Target, the Anoxybacillus inhibitor of the KinA sporulation pathway (a predicted exonuclease): MVQLTNAQFEMVQQYAALLDTIEEGFEYIEESFMNYERTQGDEILADIFEAFSRINQTNVQLSHLFAEEQEIVKHLQLFAGVLEEAFKLDGKLDDANFKQQVIQQQLSPAFQAWKLSIQQALKKYMEQ

Starting nanobody, numbered sequentially along the chain: QVQLQESGGGLVQAGGSLRLSCAASGNIFRRNSFGWYRQAPGKEREFVAAIYLYGSTKYADSVKGRFTISRDNAKNTVYLQMNSLKPEDTAVYYCASILNDYWGQGTQVTVSS

This is the structural model for those sequences.
């Protein structure tokens, strides 16, 4: 079992909080397809894509930290599947129907499934 | 480009209360979760509390039952109500937007014995 410094523990906590926030962001975006009062869906999507870049950078750091924990490394690498779904939207964000379909049927479910798997794999490092 | 600004810190006696405020721009506020963090002298910054976009909350074990995080969407403001303060709560308290990692400048809380 890896021994975490206090800084590493806080990095894992902030990583988990970011993943929870992104999941709620997708909920907002999906609601915005049917609710005119939810007008910030495009901005939240852009923020999520920037957060994916930060997740990717943090996943490299976590892969080094947890190099001896093969289950954790495996699930960190599976984030690539979420990025593949996100890349379907590259150059296509002005196509509202396509964007809605990809987000609702592919990207959001892929993120949620990956989030549950990595948070379960990290569970013993997120508890005090 | 200040996106988040904390206020409400100060000196208080042990057992007392303070309410911290974090004013956010409306653009940042309505699409974000927020966290309060603190850093005591010579220590690493640590998580205190978070409030998520739809209002669910999480707390560090050391503050559960004493601190309450809340948000006022009409004022674009996140609050941290701190009750039953202890000397070990002495720190600079920071507000952060979780999705885009913006941080305020911090507000000092000092709890005297």

All structures here were computed, and every binding outcome is a prediction drawn from them rather than a measurement.

## Round 1: L99→H

With L99→H in the binder's CDR3, predicted affinity fell far below that of the starting design. L99 had rested against target T21 and D47, its backbone hydrogen-bonded to target R54. The variant could not be placed reliably on the target, perhaps because a rigid, polar ring fitted the leucine's site poorly.

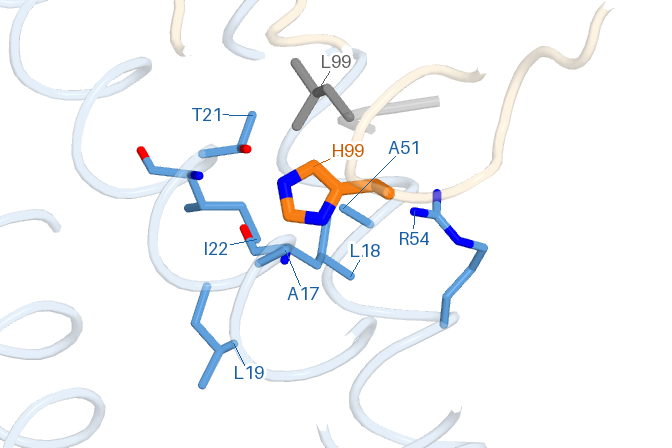
L99→H overlaid on the earlier pose near target L18, T21, I22 and R54, with the old side chain gray, the new one orange and target residues blue. Throughout, dashed lines are the polar contacts of just the one model drawn; only those that persist from model to model count as bonds in the text.

## Round 2: L53→M

Relative to the starting design, L53→M in CDR2 was predicted to bind better, and it became the working design. Like leucine, methionine lay against target E24 and Y28 and made a backbone hydrogen bond to E24. Binder N100 lost its hydrogen bond to target D47, so the contacts did not explain the gain.

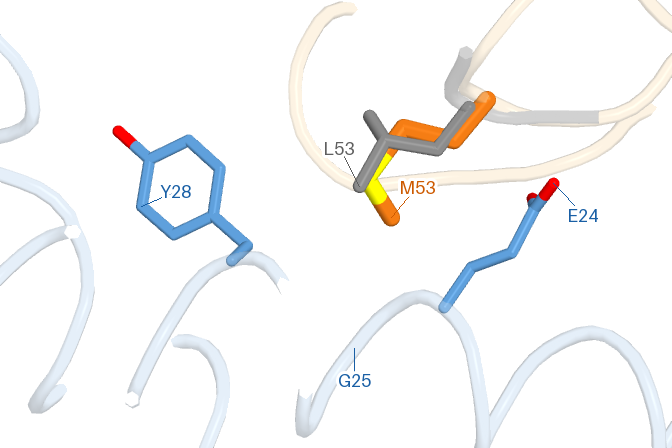
L53→M beside target E24, G25 and Y28.

## Round 3: L99→I

Carrying L99→I, the binder was expected to bind much less readily. Isoleucine kept leucine's contacts and also reached target L18, I22 and I48, while binder E44 left target N6. More hydrophobic contact was therefore not enough. Isoleucine branches next to the backbone, which may have strained the loop.

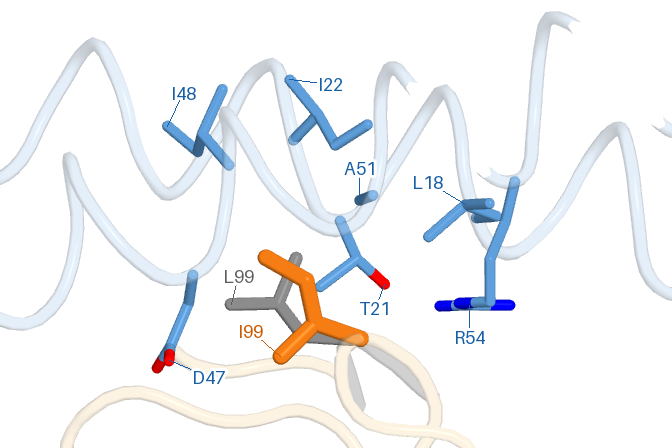
L99→I among target L18, T21, I22, D47 and I48.

## Round 4: Y52→H

Bearing Y52→H in CDR2, the binder was modelled as binding far less strongly. Tyrosine had lain across target D20 and E24, whereas the histidine variant gave no dependable arrangement of the complex. The smaller ring may have covered this stretch of helix inadequately.

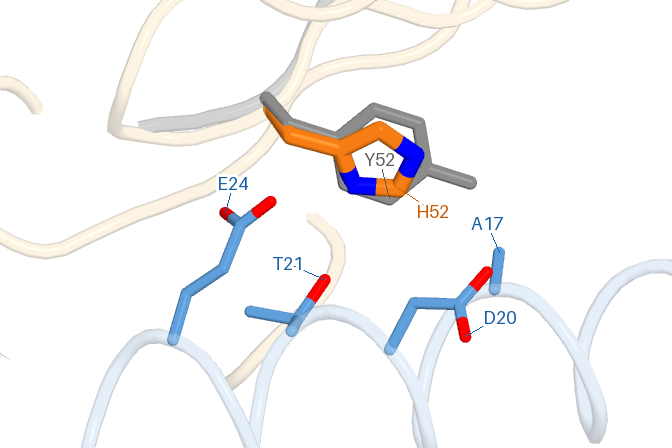
Y52→H near target A17, D20, T21 and E24.

## Round 5: I98→V and D101→E

The CDR3 pair I98→V and D101→E was predicted to leave the binder much less able to bind. Valine still touched target A17 and L18, and glutamate turned a marginal contact with target R54 into a salt bridge. Binder Y52 gained a hydrogen bond to target D20, but framework F47 lost its backbone bond to target E10. Neither substitution could be blamed individually.

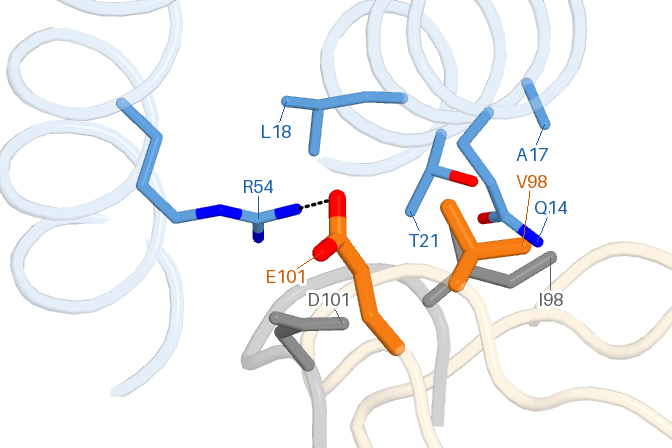
I98→V and D101→E with target A17, L18 and R54.

## Round 6: Y52→K and Y59→S

With Y52→K and Y59→S in CDR2, computed affinity dropped steeply. Lysine kept the contacts with target D20 and E24 and formed a salt bridge to D20, while binder K58 lost its own bridge to that residue. The charge pair had thus only changed hands. Position 59 made no lasting contact either way, so losing the ring at 52 seemed the likelier cause, though it was not isolated.

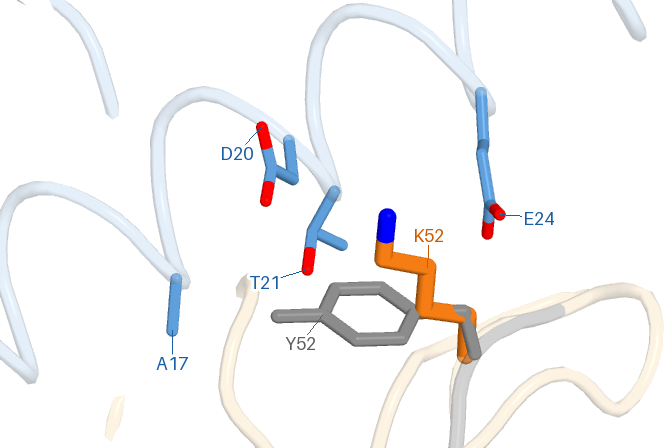
Y52→K near target D20, T21 and E24.

## Round 7: Y54→K

Relative to the working design, Y54→K in CDR2 was predicted to bind better and was carried forward. Tyrosine had contacted target E24 and E27 and hydrogen-bonded to target R38. Lysine instead formed a salt bridge with E27, and its positive charge plausibly suited this acidic patch. Binder Y52 also shifted from target E24 toward A17, and binder N100 regained its bond to target D47.

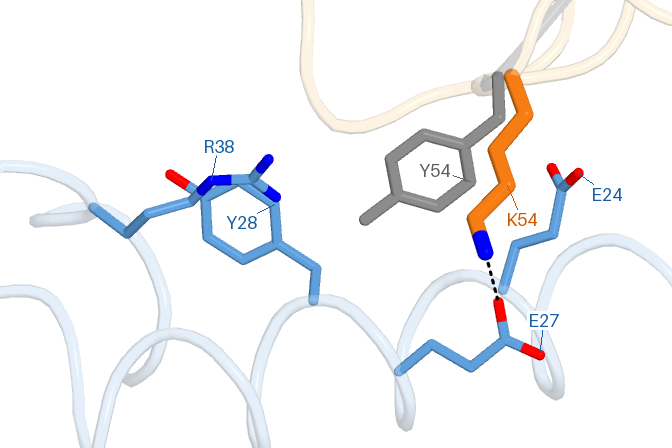
Y54→K with target E24, E27, Y28 and R38.

## Round 8: N100→T

Given N100→T in CDR3, the binder was expected to bind about as before, and the substitution was not kept. Threonine touched target D47 without asparagine's hydrogen bond, while binder K54 gained a backbone bond to target E24. The bond from position 100 appeared dispensable.

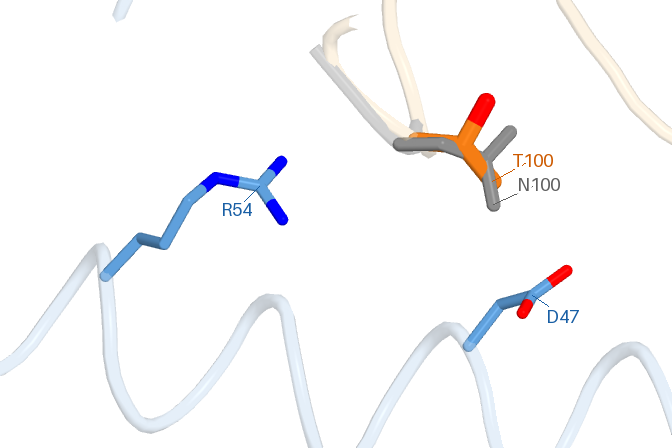
N100→T beside target D47 and R54.

## Round 9: S33→E and Y52→F

Bearing S33→E in CDR1 and Y52→F, the binder was predicted to bind far less strongly. Glutamate touched target T21 but lost serine's hydrogen bond, and phenylalanine sat against target E24 instead of A17 and D20. Binder Y37, F47 and M53 lost their contact with target Q14, bond to E10 and bond to E24, respectively. A larger, negative side chain near an acidic helix may have shifted the binder, although the missing tyrosine hydroxyl could also have mattered.

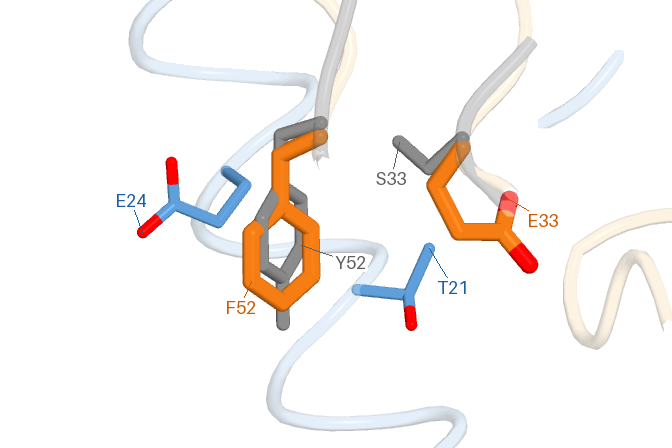
S33→E and Y52→F near target T21 and E24, with the old binder overlaid on the new pose.

## Round 10: K54→F and N100→T

The K54→F and N100→T variant was computed to be much less able to bind. Phenylalanine traded the salt bridge to target E27 for contact with E24 and Y28, and threonine again touched target D47 without a hydrogen bond. Because N100→T alone had made little difference, the loss pointed to position 54, where charge apparently served better than a ring.

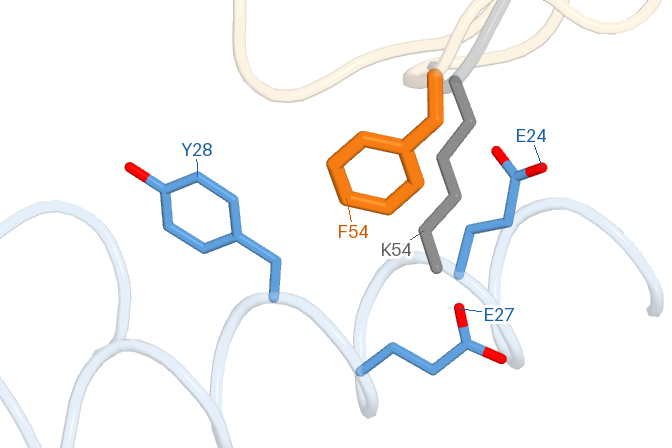
K54→F with target E24, E27 and Y28.

## Round 11: F29→V and R30→S

With F29→V and R30→S in CDR1, predicted affinity rose, and both entered the working design. Position 29 had no persistent target contact before or after, and position 30 only grazed target Q40. However, binder R31 now met Q40, and binder K54 gained contact and a backbone bond with target E24. The smaller side chains may have let the loops settle, but their separate contributions were unknown.

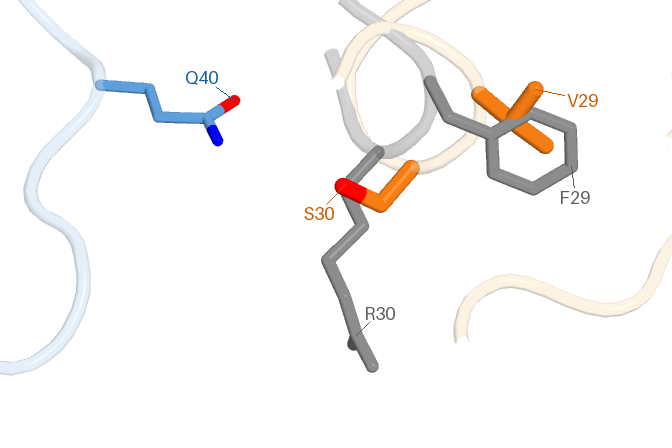
F29→V and R30→S near target Q40.

## Round 12: S33→N

Relative to the working design, S33→N was predicted to bind far worse. Asparagine kept the hydrogen bond to target T21 and added another to E24. Yet binder framework residues Y37, E44 and F47 lost their interactions with target Q14, A7 and E10, respectively. As with glutamate, a longer side chain here may have levered the framework away.

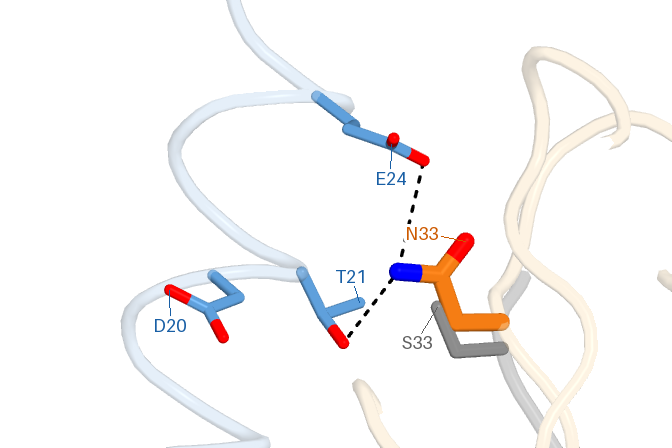
S33→N beside target D20, T21 and E24.

## Round 13: M53→L

Carrying the reversion M53→L, the binder was expected to bind about as readily, and methionine stayed. Leucine preserved the contact and backbone bond with target E24 but no longer touched G25. Methionine's earlier advantage seemed to depend on the surrounding sequence.

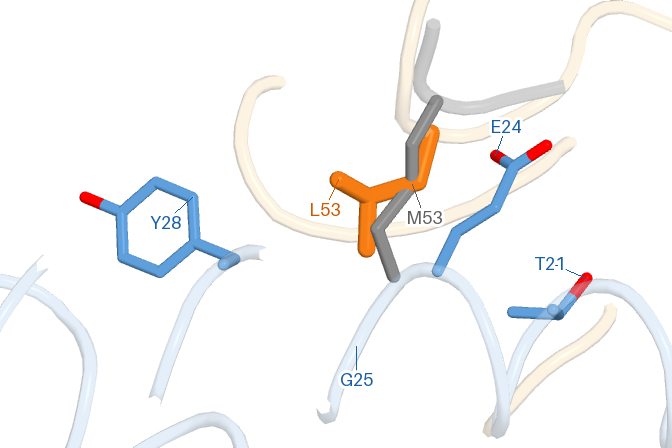
M53→L near target E24, G25 and Y28.

## Round 14: L99→M

Bearing L99→M, the binder had roughly unchanged predicted strength, so leucine was retained. Methionine kept the contacts with target T21 and D47 and the backbone bond to target R54, and also reached I22 and I48. Unlike isoleucine or histidine, it has neither a branch beside the backbone nor a ring, which may explain why it was tolerated.

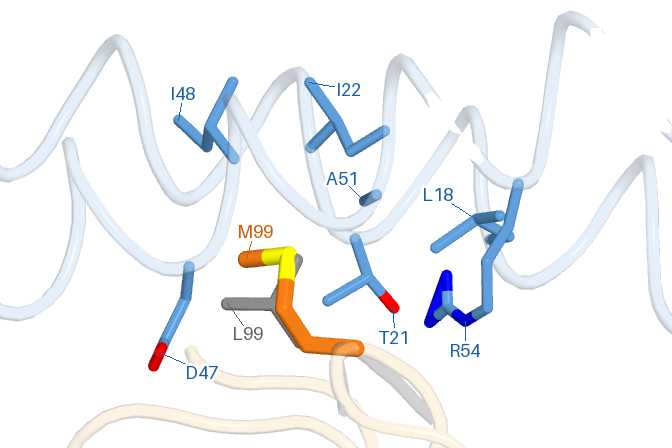
L99→M among target T21, I22, D47, I48 and R54.

## Round 15: K58→R and Y59→L

The CDR2 pair K58→R and Y59→L was predicted to leave the binder about as able to bind, and was not adopted. Lysine had by then been hydrogen-bonded to target Q13, whereas arginine found no consistent partner. Position 59 remained without one. The Q13 bond seemed to contribute little.

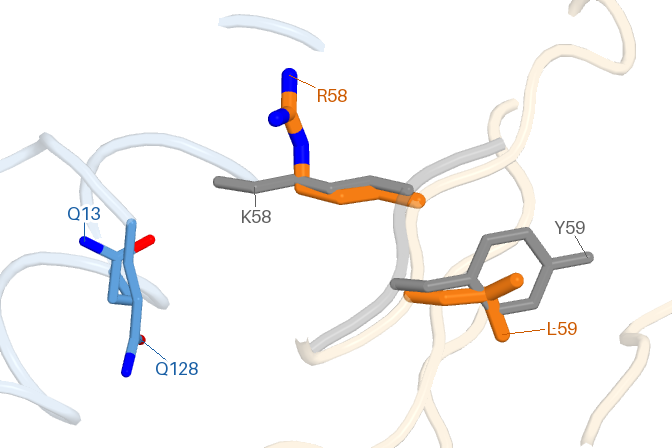
K58→R and Y59→L with target Q13 and Q128.

## What the predictions favored

The best design came from round 11 and combined F29→V, R30→S, L53→M and Y54→K. Its interface was modelled with confidence, and its predicted binding was far better than at the start.

Final sequence: QVQLQESGGGLVQAGGSLRLSCAASGNIVSRNSFGWYRQAPGKEREFVAAIYMKGSTKYADSVKGRFTISRDNAKNTVYLQMNSLKPEDTAVYYCASILNDYWGQGTQVTVSS

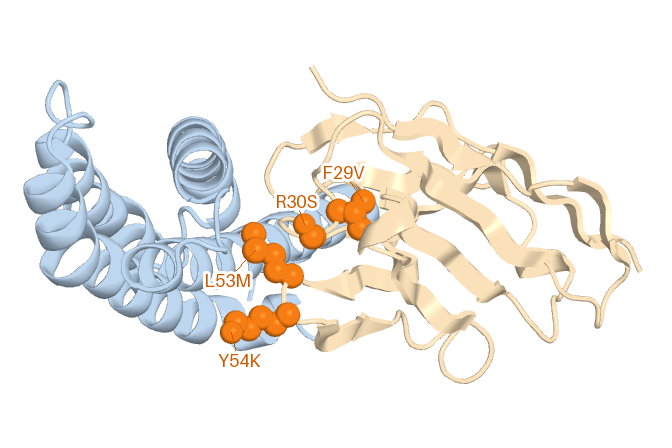
The final complex, with the target pale blue, the binder pale orange and side chains differing from the start as orange spheres.

The predictions favored a binder lying along the target helix that runs through N6 to E27. Near target T21, they preferred a small serine at binder position 33 and leucine or methionine at 99, with I98 covering target A17 and L18. Along the acidic stretch, they favored tyrosine at 52, methionine or leucine at 53, and lysine at 54 facing target E27. Smaller residues at 29 and 30 helped as a pair, and binder R31 formed a salt bridge with target D47. Positions 58 and 100 appeared more forgiving.

The predictions disfavored longer side chains at 33, histidine or isoleucine at 99, replacing Y52, and an aromatic ring at 54. Added salt bridges or hydrogen bonds did not rescue variants that also lost the framework's hold on target E10 or Q14.